The target is an integrase from Kitasatospora, or possibly one domain of it: MASTASDQFHPAMTIAELINLPACVTLATANRALGLGRTAGYGLAKSGQYPVPLIRAGRGYRVSSIEVAKILGLTVPDQVDVPANLRAIAA

The starting binder is a nanobody (VHH) of 120 residues: EVQLAESGGGLVEPGGSLRLSCAASGRISSIIAMGWGRQAPGKQRELVATIYGGGTTAYVDSVKGRFTISRDNAKNTVYLQMNSLKPEDTAVYYCNALYFGEDYLQSRSWGQGTQVTVSS

Co-folded model of the target and the binder:
């Protein structure tokens, strides 16, 4: 009952959470990382304009977290480059 | 703590062009995306275009092919080139930046908006 407009923003994501995402995440998680509301993220997905490739998986979409990090200009731990300002956080 | 300053709005005839600018200041090294939203009278704010730190762009379907977002990293400025403008593009355009704050949480800043009016 407390559900409101479908374009509400998701809880904020820390840098640490973002770089430790599982390899395959839901659209909701990708929206959080990309700063998209539900309506904006779903709309981009439906129109083929989502900034990261999508995989239809059953009733939802799946997204590579490595691809999300790439478009943000970040890299994921395990054989990756982390920007200097983000490396201090991860250490 | 990212501050944004938009400019470039105005009145233009249908089919015309405008270029919006948005300069970022403050904690600019933590910016991971910049973009534009718009709000027409009586409507909710909608996504228009985003450019991410890695260079990837995203556009809402209604503007794809007509609008181009770009970035000048030396000036910490993003631009929205708007071509083939239509009366339905009339709105206040708001710049926004997605960034990591001092608490390492993702945050978003919005500009104050610049009016774009497309009419004959």
């Amino acid at each position: 009952m407390a559900s409101t407009a479908s374009d509400q923003f998701h809880p904020a994501m820390t840098i640490a959470e973002l770089i430790n995402l599982p390899a395959c995440v839901t659209l909701a998680t990708a929206n959080r990382a990309l700063g998209l509301g539900r309506t904006a993220g779903y709309g981009l997905a439906k129109s083929g304009q989502y900034p990261v490739p999508l995989i239809r998986a059953g009733r939802g979409y799946r997204v590579s977290s490595i691809e999300v990090a790439k478009i943000l200009g970040l890299t994921v731990p395990d054989q990756v480059d982390v920007p200097a300002n983000l490396r201090a956080i991860a250490a | 703590e990212v501050q944004l300053a938009e400019s470039g709005g105005g009145l233009v005839e249908p089919g015309g062009s405008l270029r919006l600018s948005c300069a970022a200041s403050g904690r600019i090294s933590s910016i991971i995306a910049m973009g534009w939203g718009r709000q027409a009278p009586g409507k909710q704010r909608e996504l228009v275009a985003t450019i991410y730190g890695g260079g990837t762009t995203a556009y809402v379907d209604s503007v794809k092919g007509r609008f181009t977002i770009s970035r000048d990293n030396a000036k910490n400025t993003v631009y929205l080139q708007m071509n083939s403008l239509k009366p339905e593009d009339t709105a206040v355009y708001y710049c926004n930046a997605l960034y990591f704050g001092e608490d390492y949480l993702q945050s978003r800043s919005w500009g104050q908006g610049t009016q774009v009016t497309v009419s004959s």

Residues are numbered sequentially along each chain, not by an antibody scheme. The site combines helices and loops. The binder's CDR2 lies against a hydrophobic patch of target Leu34, Pro51, Ile71 and Leu72, while CDR3 follows target Ala12 to Ile15 and hydrogen-bonds to the backbone of target Arg32, Ala33 and Gly35.

All structures and outcomes here are model predictions, and experiments might show otherwise. Each variant is built on the working design, the best so far, and every replacement is in the binder.

## Variant 1

For the Thr56Ser + Tyr59Ser + Leu98Gly + Arg108Ser variant, the predicted strength of binding shrinks sharply. No reliable pose emerges. In the starting design, Thr56 rests on target Pro51 and Ile71, Leu98 and Arg108 engage target Gly35, and Tyr59 only grazes the surface. Trimming them all plausibly removes too much support, though no single replacement can be blamed.

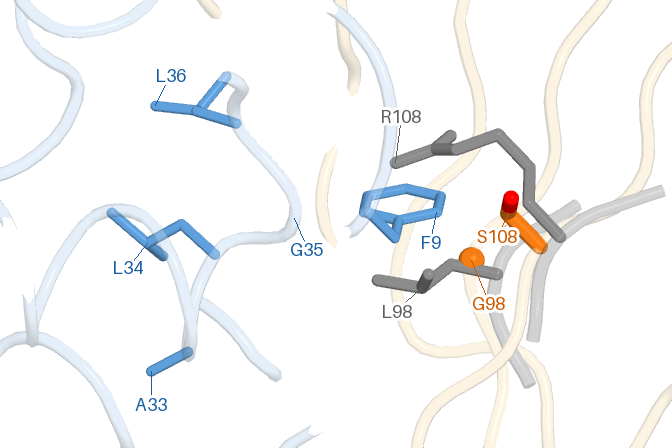
Arg108Ser and Leu98Gly near target Phe9, Leu34 and Gly35, with old side chains gray, new ones orange and target residues blue. Only one of the repeated predictions is pictured each time, with dashes for its possible hydrogen bonds; the text goes by what most predictions agree on, which may be fewer bonds.

## Variant 2

The Tyr52Val + Thr56Tyr variant's affinity is estimated to be far lower than that of the working design. Its placement is uncertain. Tyr52 spans the hydrophobic patch, a reach valine lacks, and a ring at position 56 may crowd target Pro51 and Ile71. Either could be responsible.

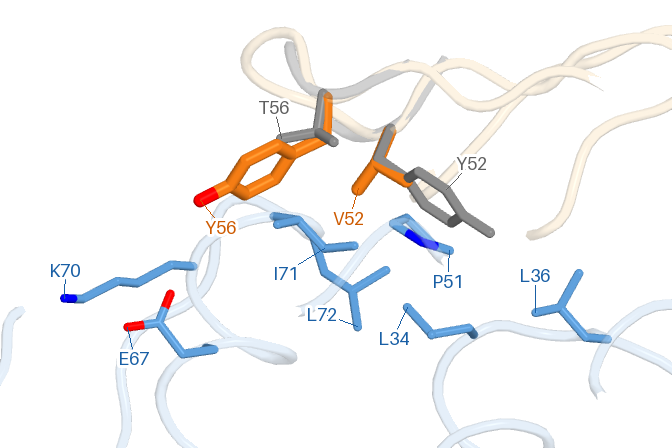
Tyr52Val + Thr56Tyr, laid onto the earlier design's pose, beside target Leu34, Pro51, Ile71 and Leu72.

## Variant 3

Against the target, Gly54Ser + Ala58Ile is a predicted improvement on the working design. Ser54 keeps glycine's backbone hydrogen bond with target Ile71 and adds a side-chain bond and packing there. Ile58 extends alanine's contact with target Pro51 to target Leu44. These gains seem to outweigh lost contacts at binder Leu47, Tyr52 and Asp61, and both replacements are carried forward.

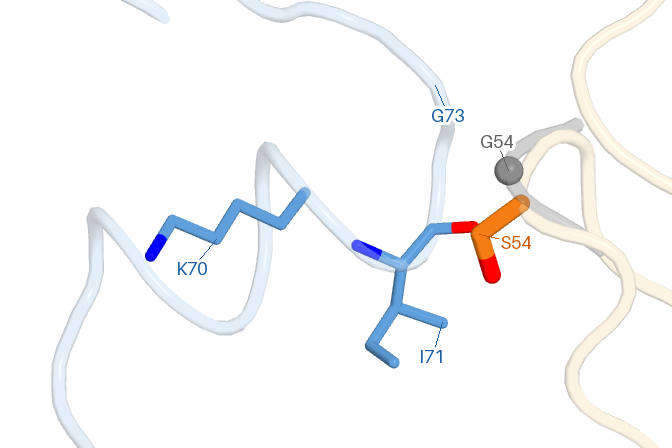
Gly54Ser beside target Lys70, Ile71 and Gly73.

## Variant 4

With Ser30Ile + Tyr52Leu + Ser54Met + Tyr104Trp, modelled binding weakens greatly. The binder finds no dependable pose. Leucine cannot make the hydrogen bond Tyr52 now offers the backbone of target Leu34, methionine lacks Ser54's hydroxyl, and tryptophan adds bulk where Tyr104 meets target Ile15 and Ile89. Ser30 had little contact to lose. The effects cannot be separated.

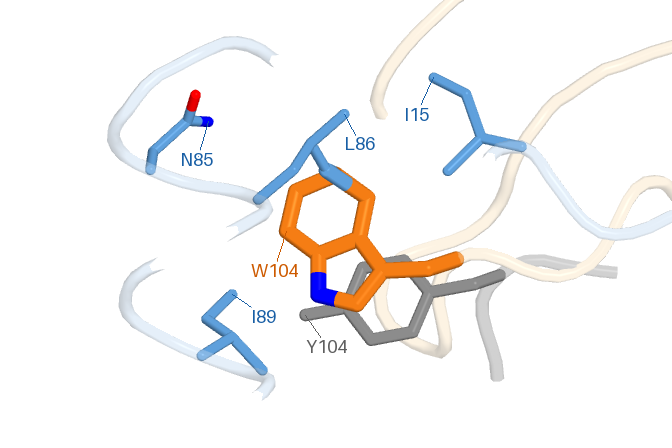
Tyr104Trp near target Ile15, Leu86 and Ile89.

## Variant 5

The Tyr104Gly variant's affinity is estimated to be higher than that of the working design. The ring's packing on target Ile15 and Ile89 disappears, but the backbone hydrogen bond with Ile15 remains. Binder Ser29 and Ser30 gain hydrogen bonds to target Asn85, and binder Phe100 reaches target Thr14. Removing the ring may let neighbouring residues settle closer. Gly104 joins the working design.

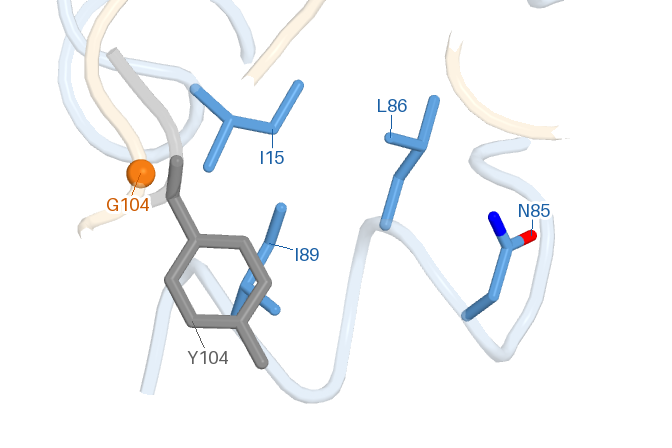
Tyr104Gly near target Ile15, Asn85 and Ile89.

## Variant 6

Phe100Lys is predicted to be a major regression from the working design. No convincing pose remains. Phe100 sits among target Thr14, Ile15, Leu18 and Leu86, and a flexible, charged lysine probably suits these largely nonpolar surroundings much less than a flat ring does.

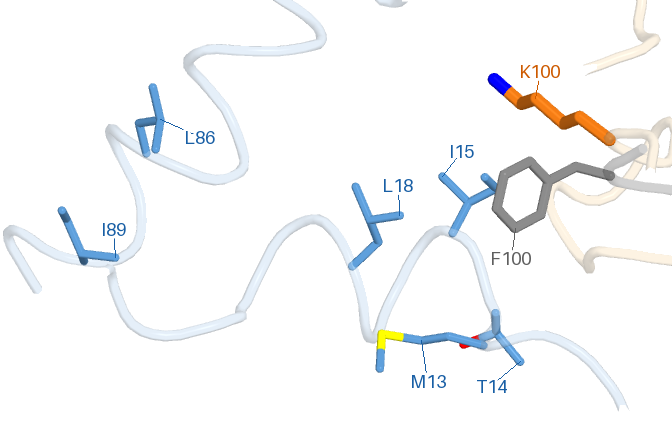
Phe100Lys among target Thr14, Ile15, Leu18 and Leu86.

## Variant 7

For the Thr56Ile variant, the predicted strength of binding persists at about the same level. Isoleucine leans on target Ile71 just as threonine does, suggesting that the hydroxyl is dispensable. The bonds from binder Ser29 and Ser30 to target Asn85 vanish without evident cost. The working design keeps Thr56.

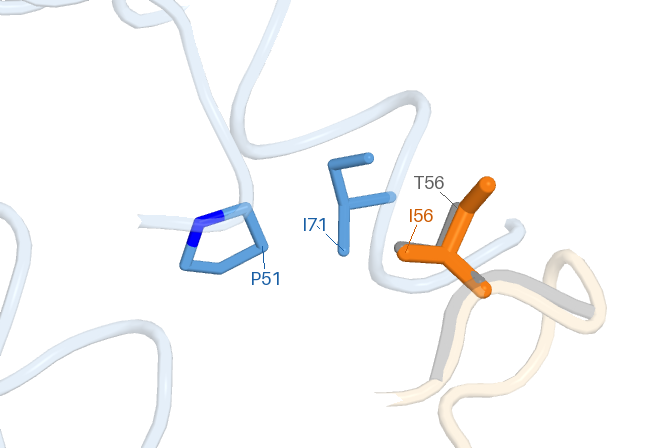
Thr56Ile beside target Pro51 and Ile71.

## Variant 8

The Ser29Asn + Asn96Trp + Phe100Val + Arg108Trp variant's estimated affinity falls far below that of the working design. Its position on the target is unresolved. Valine offers less surface than Phe100 to target Ile15, and tryptophan is unlikely to reproduce Arg108's bond to target Gly35. Ser29's bond to target Asn85 is also at stake, while Asn96 had no steady contact. Any of them may contribute.

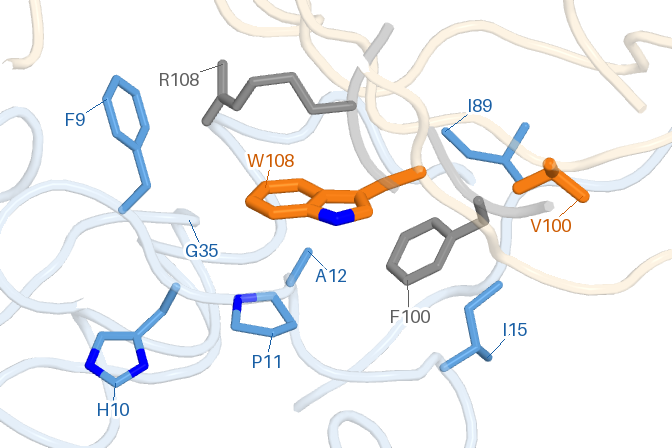
Phe100Val and Arg108Trp near target Phe9, Ile15 and Gly35.

## Variant 9

Against the target, Gly53Asp is a computed step back from the working design. Gly53 only brushes the surface here, whereas aspartate makes a backbone hydrogen bond with target Ile71 and touches target Leu72 and Gly73. Nearby packing rearranges, and binder Ser30 and Phe100 lose contacts. A carboxylate against this nonpolar patch may cost more in shed water than the new contacts repay.

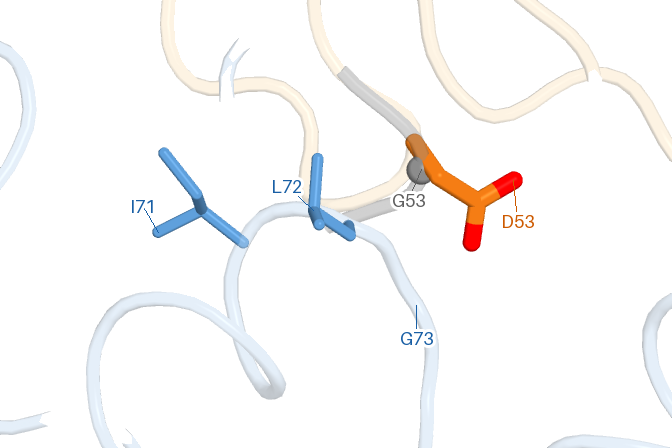
Gly53Asp beside target Ile71, Leu72 and Gly73.

## Variant 10

With Ser29Ala + Tyr52Ser, predicted binding drops steeply. No trustworthy pose forms. Serine is too short to match Tyr52's hold on target Leu34, Ile71 and Leu72. Alanine cannot bond to target Asn85, but variant 7 loses that bond harmlessly, so position 52 is the likelier cause.

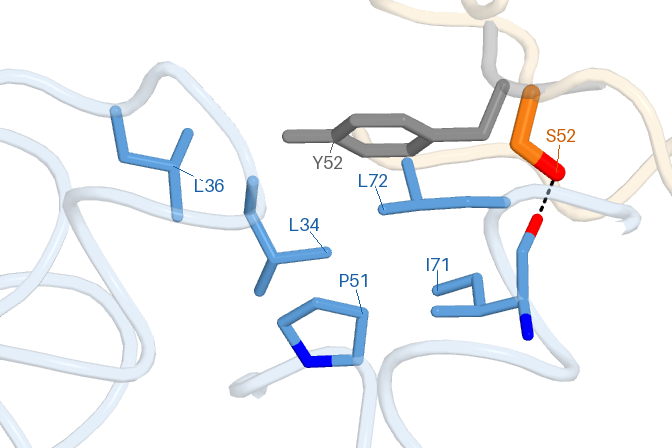
Tyr52Ser facing target Leu34, Pro51, Ile71 and Leu72.

## Variant 11

The Tyr52Phe + Gly53Thr + Phe100Arg + Leu105Phe variant is estimated to have much lower affinity than the working design. Its docking is indeterminate. Phenylalanine keeps the ring at position 52 but lacks the hydroxyl that bonds to target Leu34, and positions 53 and 105 grow beside target Ile71 and Thr14, respectively. Arg100 brings charge where lysine fares poorly, so this says little about the hydroxyl alone.

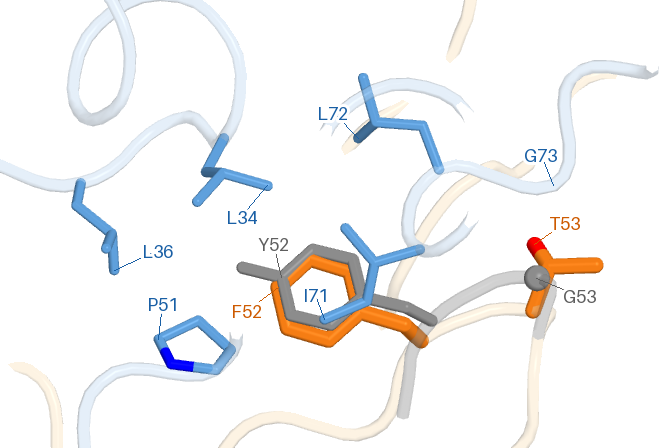
Tyr52Phe and Gly53Thr near target Leu34, Ile71, Leu72 and Gly73.

## Variant 12

Phe100Leu + Gly104Glu is a large modelled regression from the working design. The pose shifts. Leu100 retains only target Ile15 among phenylalanine's partners, while Glu104 keeps the backbone bond and presses on that same residue. Binder Gln106 loses its bond to target Arg32, and the bonds to target Asn85 go too. New packing by binder Leu47 and Ile58 evidently cannot compensate. The smaller side chain, the added charge or both may be responsible.

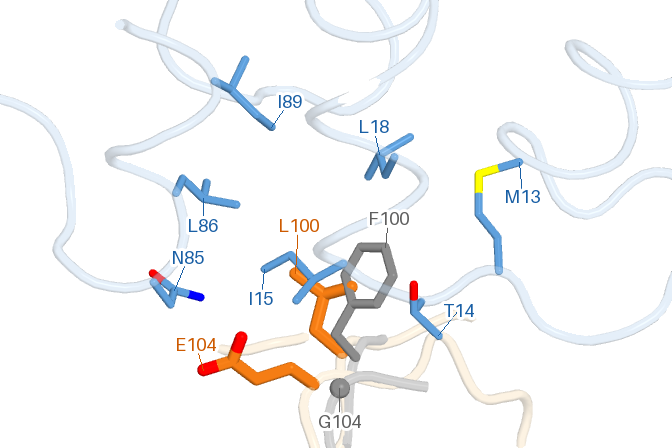
Phe100Leu + Gly104Glu around target Thr14, Ile15, Leu18 and Leu86.

## Variant 13

For the Ser30Thr + Ile32Val + Gly53Ala + Leu98Phe variant, the predicted strength of binding grows. Phe98 covers target Leu34 as well as Gly35, Val32 preserves the contact with target Leu72, Ala53 stays marginal, and Thr30 gives up the bond to target Asn85. Binder Tyr52 and Thr56 regain target Pro51 and binder Ile58 regains target Leu44, although binder Phe100 loses target Thr14 and Leu18. Broader hydrophobic packing is a plausible reason, but the credit belongs to the set, which is carried forward whole.

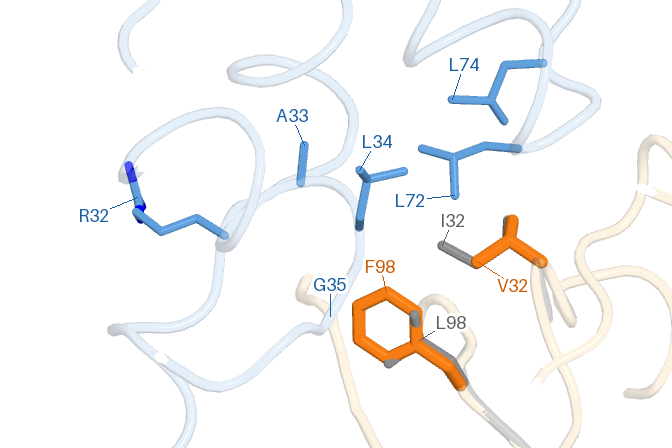
Leu98Phe and Ile32Val near target Leu34, Gly35 and Leu72.

## Variant 14

The Ser54Pro + Arg108Ser variant's affinity is estimated to be far lower than that of the working design. Proline still touches target Ile71 but, lacking both an amide hydrogen and a hydroxyl, no longer hydrogen-bonds to it. Ser108 loses arginine's packing on target Phe9 and its bond to target Gly35. A new contact between binder Phe98 and target Ala33 appears to be little compensation.

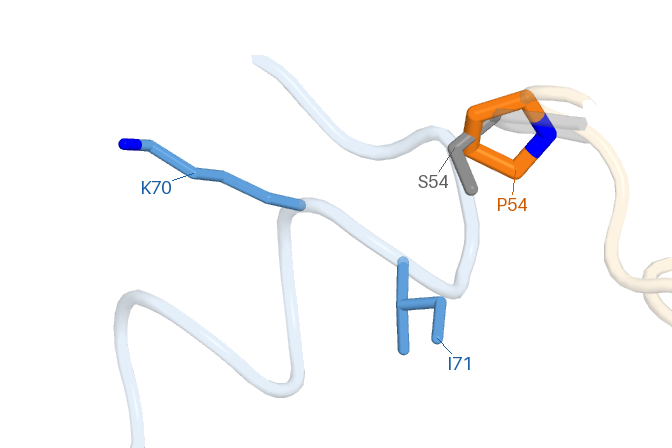
Ser54Pro beside target Lys70 and Ile71.

## Variant 15

Ser54Pro alone is a predicted regression from the working design. Proline touches target Ile71, Leu72 and Gly73, but serine's hydrogen bonding is gone, and binder Tyr52 and Thr56 leave target Pro51. The decline is milder than in variant 14, which suggests that Arg108 matters in its own right.

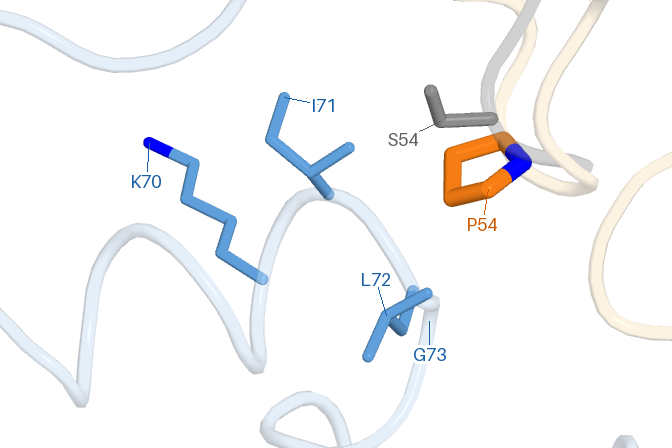
Ser54Pro with target Ile71, Leu72 and Gly73.

## Variant 16

For the Ile58Asp variant, computed binding strength shrinks greatly. Aspartate still meets target Leu44 but loses target Pro51, and binder Tyr52 loses both its packing and its hydrogen bond at target Leu34. A charge on this hydrophobic surface probably unsettles CDR2 more widely.

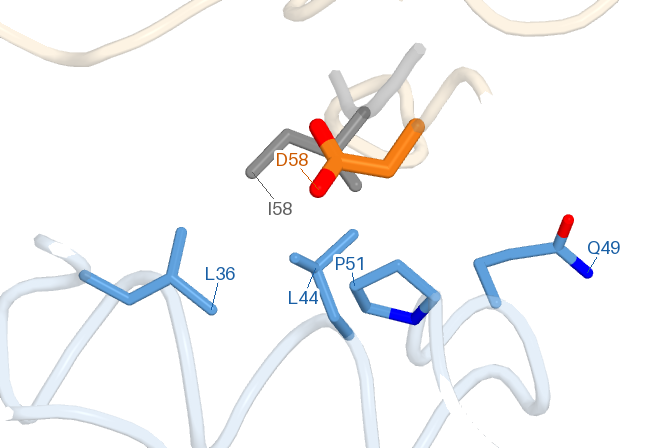
Ile58Asp near target Leu44, Gln49 and Pro51.

## The resulting design

The best design overall is variant 13, which carries Ser30Thr + Ile32Val + Gly53Ala + Gly54Ser + Ala58Ile + Leu98Phe + Tyr104Gly. It has a confidently modelled interface and is predicted to bind far better than the starting nanobody.

Its sequence is: EVQLAESGGGLVEPGGSLRLSCAASGRISTIVAMGWGRQAPGKQRELVATIYASGTTIYVDSVKGRFTISRDNAKNTVYLQMNSLKPEDTAVYYCNAFYFGEDGLQSRSWGQGTQVTVSS

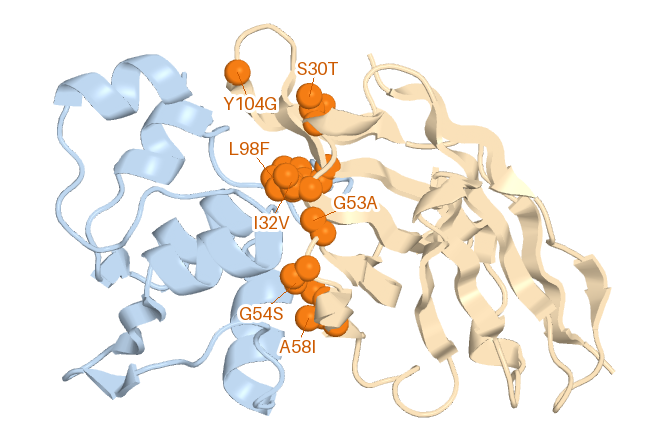
The whole final complex, target pale blue and binder pale orange, with side chains that differ from the start as orange spheres.

## What this target wants

In CDR2, the predictions favor nonpolar cover for target Leu34, Leu44, Pro51, Ile71 and Leu72, secured by hydrogen bonds to the target backbone. That means tyrosine at binder position 52, although it is never replaced alone, a small residue at 53, a hydrogen-bonding serine at 54, threonine or isoleucine at 56, and a hydrophobic side chain such as isoleucine at 58.

In CDR3, they favor phenylalanine at 100 against target Ile15, glycine at 104 where the backbone bond appears sufficient, and arginine at 108 reaching target Phe9 and Gly35. Phe98 fits over target Leu34 and Gly35, though its own contribution is not isolated. Binder Gln106 bonds to the backbone of target Met13, Arg32 and Ala33, and is never varied.

The predictions disfavor aspartate at 53 or 58, lysine at 100 and proline at 54, and every variant that replaces Tyr52, Phe100 or Arg108 is predicted to bind far more weakly.